# Fitting a helical minibinder to a putative methyltransferase

A threonine on one of the target's helices meets three binder side chains at once, in a site that also offers loop residues, charged groups and two phenylalanines. The target is a putative methyltransferase from Gluconacetobacter diazotrophicus, and the 69-residue minibinder faces it mainly with its third helix. All structures and binding effects described here are computed, and none is measured.

Target sequence: MTTSAYERRKYATTLDHVGRGPFGLALELGCAIGIMSRALAARCDRLVAVDTAATALDHARRHCADCNRITFHRAFLPAEFPALRPGSCDLVVISELLYFLSPADIRRLADRVLAVRRPGGPIVLANWTGPTDTPCSGDDAATLFVARCRDRGLAMTVTAYHDGYRLDRLS

Starting binder: MDYARLDAQLREIERRADRLEMTDRERRKYREAKRKLDRLVDAEEPEEEIAMALYKLDQAVNNTELRLR

A model of the two together, with the target as the first chain:
């Protein structure tokens, strides 16, 4: 299986967990080359999509050039979290990002996400569960993020494991 | 596929990597990502495959840069 085929299957599964919407303002953290961004845009009025990799965003902007619903930002998270109105996002998707962060930064990112999240809006996490050389494993990173959200009052959490990754849905 | 744009992006990634003191593990990941990209480019694979491989290479370098901050 090619890398793109694996990634596309993961994106399709992630989108099934997100649901069809419609959503108002969606936030995608870890948008990579924009494949899922294009699919998410079909389900929301506006999408703000973030990644640190300039090469990925260059491709994402060209891939999504015909869609004016998407704004791509290059940002280091959590420090450069995009400026959004409190409570304005009714969907947040976080992909393959958390395990690059320290536990403290995972909690800071959770706090920033919760500040912009509309109450009741889902948060969906996608994380690799295999070996890493990152500060946290995918499992530990997802667990820390979920725990922080639960501490802040999100009661509904669902975790599903797939081949090489886990999805978490919080609301 | 704009191979001139690809080459410019790759050269910038290589310049960034040359300035870094990578661990052995980071260097292995960088080399594996670079070999994958080179194979896909040599085989003239679809643009999406090449873009994903370039992203993985960029991400490997970015992760080292973040560790060194």

Each design is compared with the current lead, the best binder up to that point. Target residues are always identified as such, and all others belong to the binder.

## Along the third helix

Which way is binding predicted to move with Glu48 to Ala? Downward. Near the start of helix 3, the glutamate forms a salt bridge with target Arg8 and rests against target Ile35. Alanine only grazes target Ile33 and His59, and neighboring Glu49 loses its hydrogen bond to the backbone of target Ser4. The acid's charge and reach probably both help.

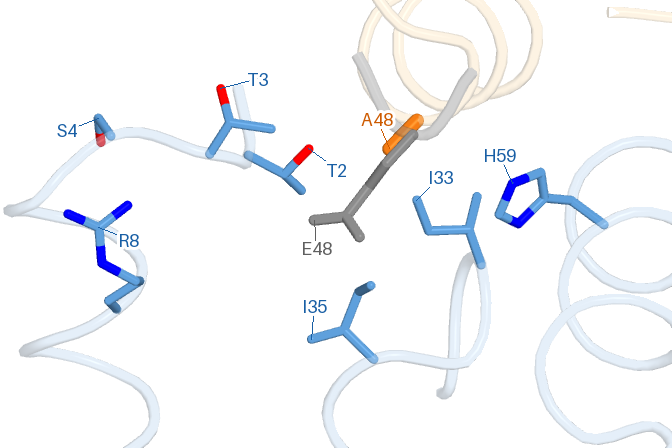
Glu48 to Ala near target Arg8, Ile33 and Ile35, with the old side chain gray, the new one orange and target residues blue. Only one of the repeated predictions is pictured each time, with dashes for its possible hydrogen bonds; only those that persist from model to model count as bonds in the text.

Is the design with Glu49 to Asp and Asp58 to Gln expected to bind worse? Yes, far worse. In the current lead, Glu49 hydrogen-bonds to target Thr2 and Ser4, while Asp58 bonds to both backbone and side chain of target Thr55. The altered binder cannot be placed reliably, so its contacts are unknown. Either change in length could upset these bonds.

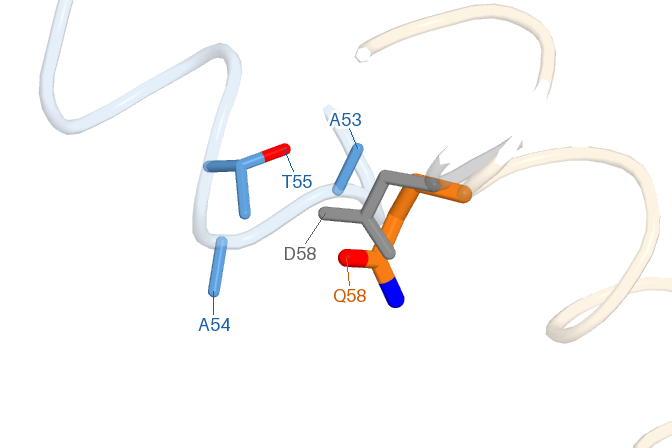
Asp58 to Gln beside target Ala53, Ala54 and Thr55.

Do Leu54 to Ala and Asn62 to His damage predicted binding? They do, severely. Alanine gives up most of the leucine's contact with target Thr55, and Asp58 loses its bond to that residue's backbone. Histidine trades a hydrogen bond with target Thr52 for contact with target Phe76. Either change could be responsible.

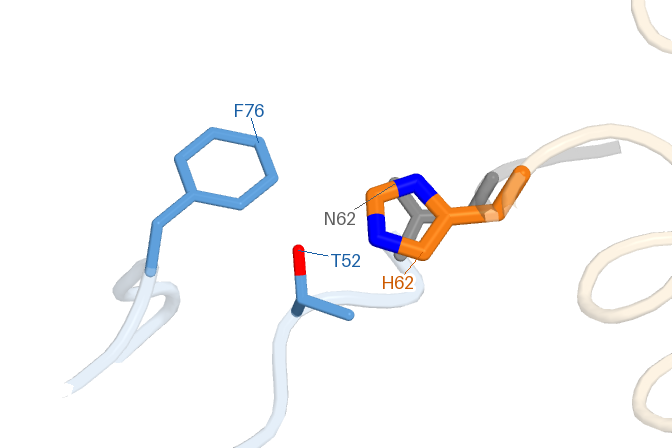
Asn62 to His with target Thr52 and Phe76.

Where do Asn63 to Phe and Leu66 to Met take modelled binding? Upward, and both changes enter the current lead. Late in helix 3, Phe63 keeps the contact with target Phe100 and adds target Pro135, while Met66 lies against target Phe76 as leucine does. An aromatic ring plausibly suits these nonpolar neighbors, though neither change is tested alone. The gain comes despite Lys29 losing its salt bridge with target Asp133.

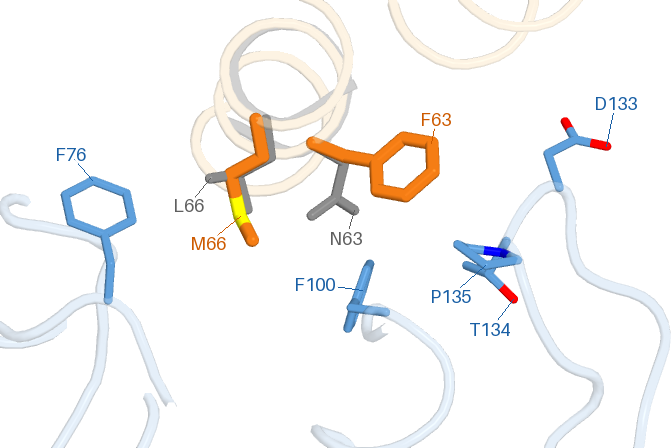
Asn63 to Phe and Leu66 to Met among target Phe76, Phe100 and Pro135.

Should we expect Tyr55 to Trp to bind worse? Yes, worse. From the middle of helix 3, tyrosine touches target Ala32, Asp51, Ala53 and Ala56 and hydrogen-bonds to the aspartate. Tryptophan keeps a hydrogen bond there but no longer fits against target Asp51 or Ala53, suggesting that the larger ring matches this surface less well.

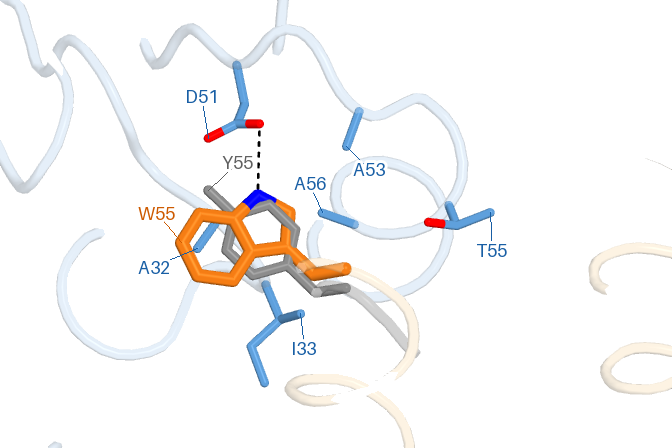
Tyr55 to Trp among target Ala32, Asp51, Ala53 and Ala56.

## The flanks and the central patch

Is computed binding harmed by Glu48 to Lys and Met52 to Lys? It is, badly. Lys48 still touches target Ile35 but loses the salt bridge to target Arg8 and the hydrogen bond to target Ser4, which Glu49 also releases. Lys52 keeps methionine's contact with target Ile33 and pairs with target Glu7, while Arg5 gains a bridge to target Asp58. These new pairs apparently cannot offset the losses.

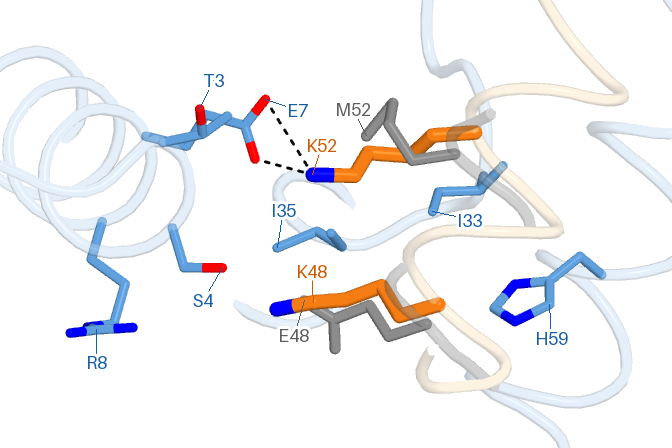
Glu48 to Lys and Met52 to Lys near target Glu7, Arg8, Ile33 and Ile35.

In which direction do Arg5 to Glu and Glu49 to Lys send predicted binding? Sharply downward. On helix 1, Glu5 turns a like-charge encounter with target Arg62 into a salt bridge, but sits near the negative target Asp58. Lys49 loses hold of target Thr2 and Ser4. Although Lys29 regains its bridge, Glu48 loses its polar links and Asp58 its bond to the target backbone, so the damage may be spread widely.

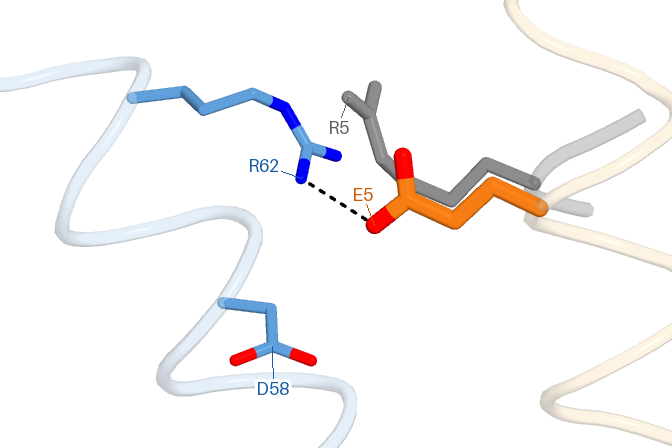
Arg5 to Glu with target Asp58 and Arg62.

Are Leu54 to Phe and Phe63 to Trp predicted to give a weaker binder? Yes, much weaker. Phe54 still meets target Thr55. Trp63 retains target Phe100 and Pro135, adds target Thr134 and hydrogen-bonds to the backbone of target Asp133. These contacts do not explain the drop.

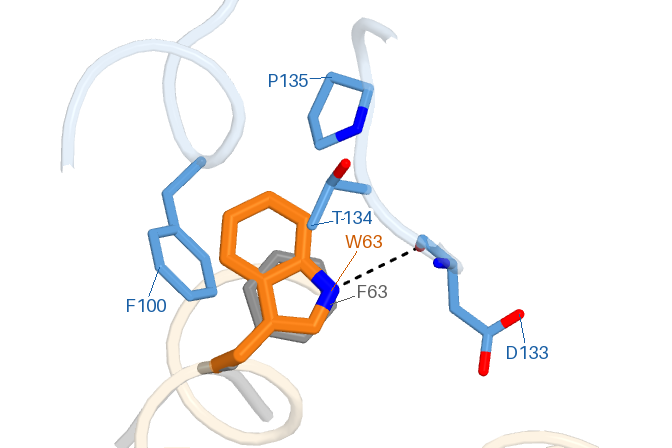
Phe63 to Trp beside target Phe100, Asp133, Thr134 and Pro135.

Do Glu47 to Trp and Met52 to Asp hurt modelled binding? They do; it suffers greatly, and no dependable bound arrangement emerges. In the current lead, Glu47 touches target His59 and pairs with target Arg62, while Met52 lies against target Glu7 and Ile33. Tryptophan cannot form that salt bridge, and aspartate may be unwelcome beside another acid and a nonpolar side chain.

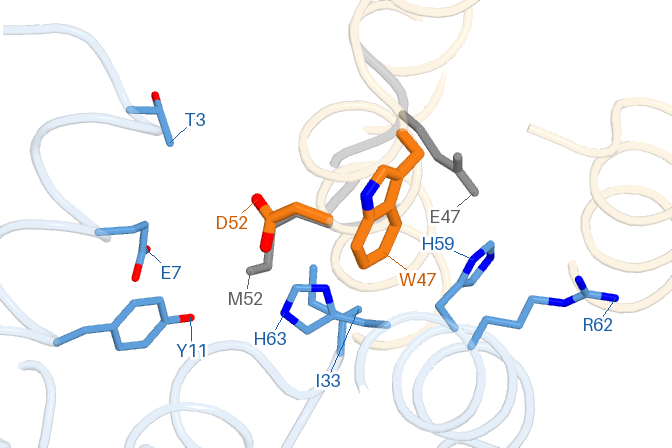
Glu47 to Trp and Met52 to Asp with target Glu7, Ile33, His59 and Arg62.

How is binding expected to shift with Ile13 to His and Tyr55 to Leu? Steeply downward, leaving the binder's placement uncertain. Ile13, on helix 1, only brushes target Thr55, whereas Tyr55 fits closely and bonds to target Asp51. Losing its ring and hydroxyl seems the likelier cause, but the histidine may contribute.

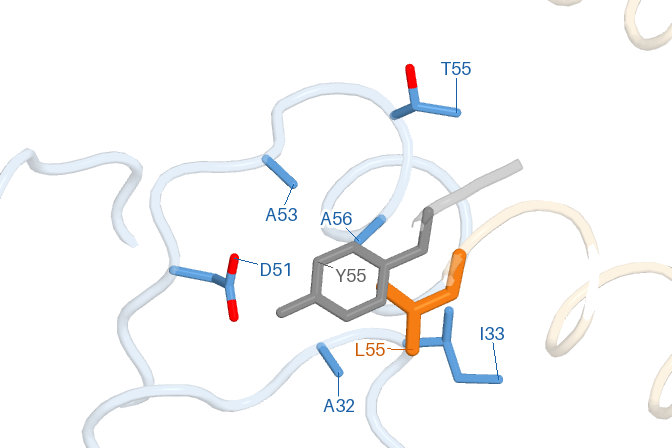
Tyr55 to Leu near target Ala32, Asp51 and Ala53.

Does the design with Arg5 to His and Ala51 to Thr bind worse in the prediction? Yes, by a wide margin, and its contacts cannot be assigned with confidence. In the current lead, Arg5 leans on target Arg62, and Ala51 nestles against target Ile33 and His59. A branched threonine might crowd that spot, though its effect is not isolated.

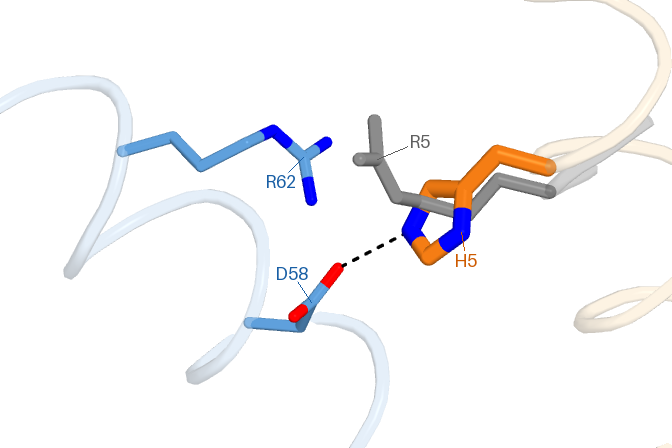
Arg5 to His beside target Asp58 and Arg62.

## Around the target's threonines and phenylalanines

Does Asn62 to Ile damage predicted binding? It doesn't; binding improves, and Ile62 joins the current lead. The asparagine's hydrogen bond to target Thr52 gives way to packing against target Thr52 and Ala53. Both offer methyl groups, so a branched nonpolar side chain probably gains more here than the amide does from its bond.

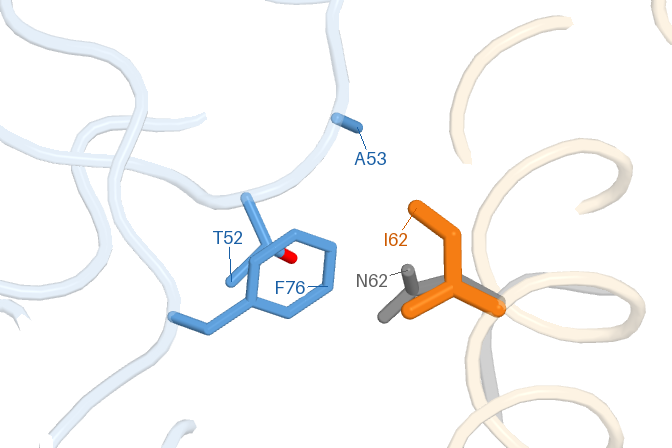
Asn62 to Ile with target Thr52, Ala53 and Phe76.

Which way does computed binding go with Arg5 to Asn and Ile13 to Met? It stays about level, so neither change is kept. Asn5 exchanges the like-charge contact with target Arg62 for a hydrogen bond to target Asp58. Met13, like isoleucine, hardly reaches target Thr55. These helix 1 positions appear to allow some variation.

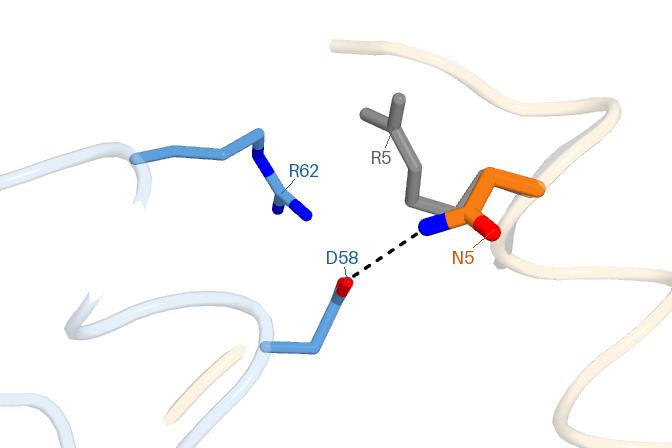
Arg5 to Asn near target Asp58 and Arg62.

Is a binder with Gln59 to Leu and Met66 to Gln expected to do worse? No, better, and it becomes the current lead. Gln59 only skims target Phe100, and leucine adds equally faint contact with target Thr52 and Ala53. Gln66 stays against target Phe76, which Ile62 and Phe63 now also reach. That clustering may outweigh the lost contacts of Lys36, Glu48 and Phe63 with target Thr3, Ser4 and Pro135, respectively. Neither change can be credited alone.

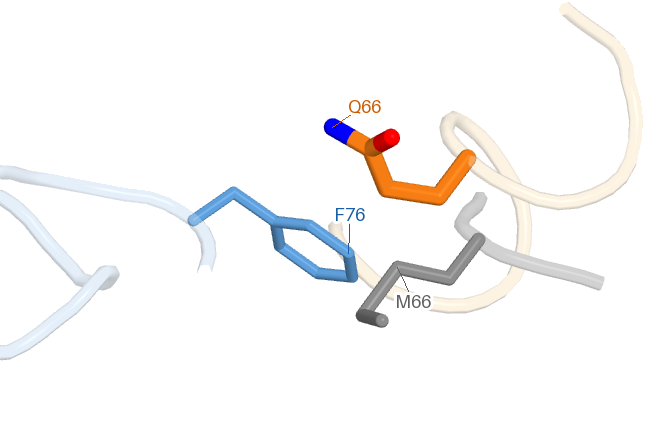
Met66 to Gln beside target Phe76.

Do Arg5 to Glu and Asp58 to Tyr impair modelled binding? They do, heavily. Arg5 now pairs with target Asp58, and glutamate replaces that attraction with like charges. Tyr58 still lies against target Ala53 and Thr55 but lacks the aspartate's hydrogen bonds to the threonine. Both losses plausibly matter.

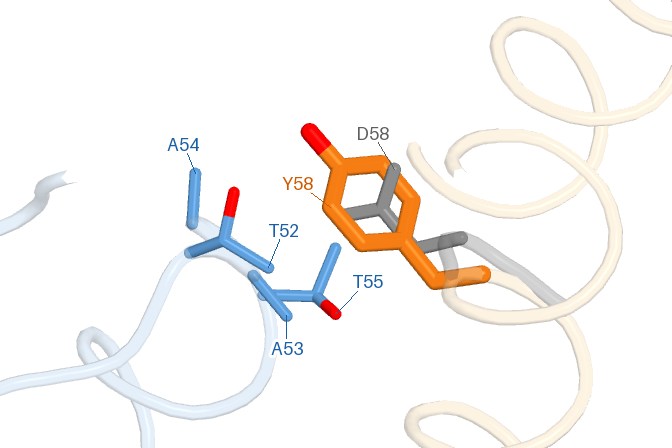
Asp58 to Tyr with target Thr52, Ala53 and Thr55.

Where does predicted binding head with Gln9 to Asn and Phe63 to Met? Downward. On helix 1, Asn9 preserves the contact with target Thr55 and the hydrogen bond to target Asp58, and Ile13 now meets that threonine too. Met63 keeps target Phe100, but both it and Ile62 lose target Phe76, and Asp58 slips off target Ala53. Looser packing along helix 3 is a possible cause.

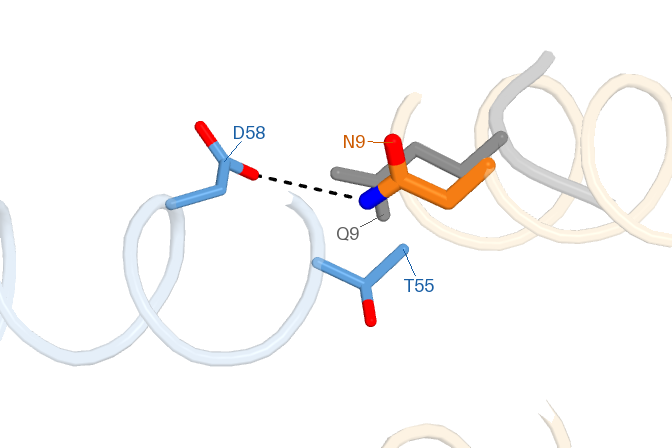
Gln9 to Asn near target Thr55 and Asp58.

Are Phe63 to Asn and Gln66 to Leu expected to weaken binding? Yes, it is weaker. These starting residues still touch target Phe100 and Phe76, respectively. However, positions 62 and 63 both let go of target Phe76, and Asp58 again loses target Ala53. The repeated pattern suggests that Phe63 supports this patch, although a second change accompanies it each time.

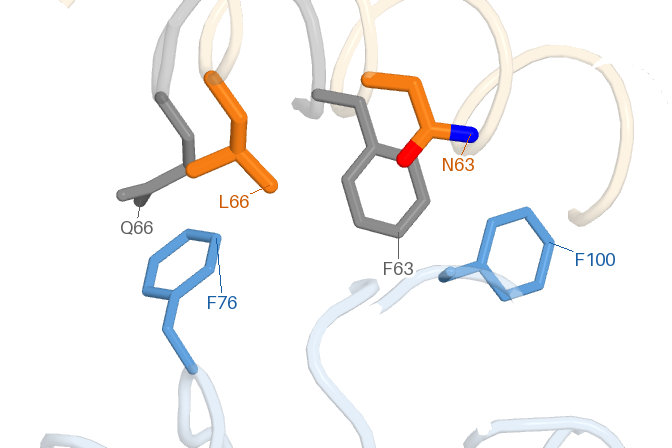
Phe63 to Asn and Gln66 to Leu with target Phe76 and Phe100.

Does Leu54 to Gln harm computed binding? It does; binding suffers. Leucine rests on target Thr55, whereas glutamine finds no lasting partner. Asp58 also loses its packing and backbone hydrogen bond with that threonine, so leucine may help hold and shelter the neighboring polar contact.

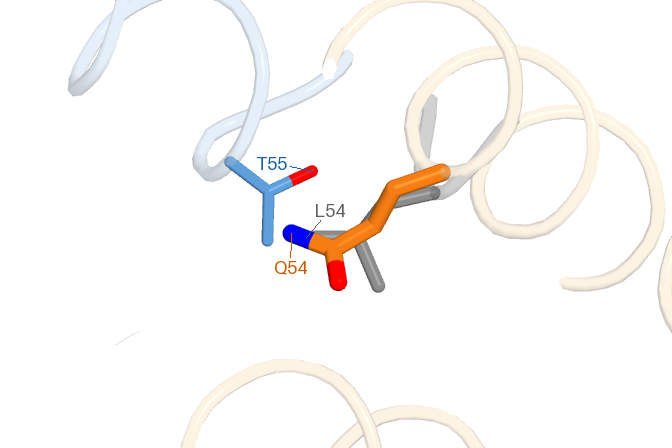
Leu54 to Gln beside target Thr55.

In which direction is binding predicted to move with Gln9 to Lys and Glu47 to Gln? Downward. Lys9 touches target Thr55 and Asp58 without glutamine's hydrogen bond. Gln47 stays against target His59 but, being neutral, loses the salt bridge to target Arg62. Arg5 also loses its bridge and Asp58 its bond to the target backbone, pointing to a weakened polar network.

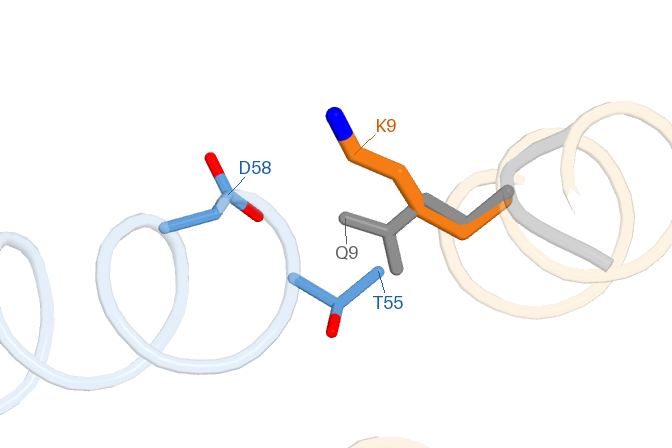
Gln9 to Lys with target Thr55 and Asp58.

## The whole interface

The best design overall carries Gln59 to Leu, Asn62 to Ile, Asn63 to Phe and Leu66 to Gln. It is predicted to bind far better than the starting binder, with a confidently modelled interface.

Final binder: MDYARLDAQLREIERRADRLEMTDRERRKYREAKRKLDRLVDAEEPEEEIAMALYKLDLAVIFTEQRLR

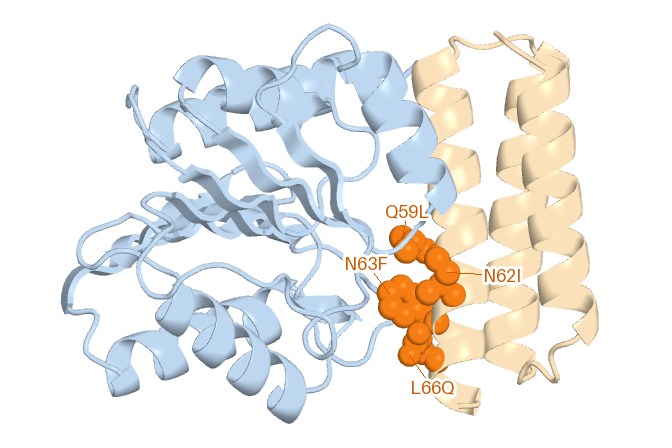
The final complex, with the target pale blue, the binder pale orange and side chains that differ from the start as orange spheres.

At the center, the predictions favor Tyr55 bonded to target Asp51, with nonpolar Leu54 and hydrogen-bonding Asp58 sharing target Thr55. Further along helix 3, they favor a branched nonpolar residue at 62 and phenylalanine at 63, gathered with Gln66 around target Phe76. Early in that helix, they prefer glutamates at 47, 48 and 49, with small Ala51 and nonpolar Met52 against target Ile33. Single changes support the choices at 48, 54, 55 and 62, while the rest are inferred from pairs.

Designs fare worse in the predictions when they remove or reverse those acidic charges, put a charge at 52, or replace Leu54, Tyr55 or Phe63, even with larger rings. This target appears to want closely fitted nonpolar side chains around an intact set of central hydrogen bonds.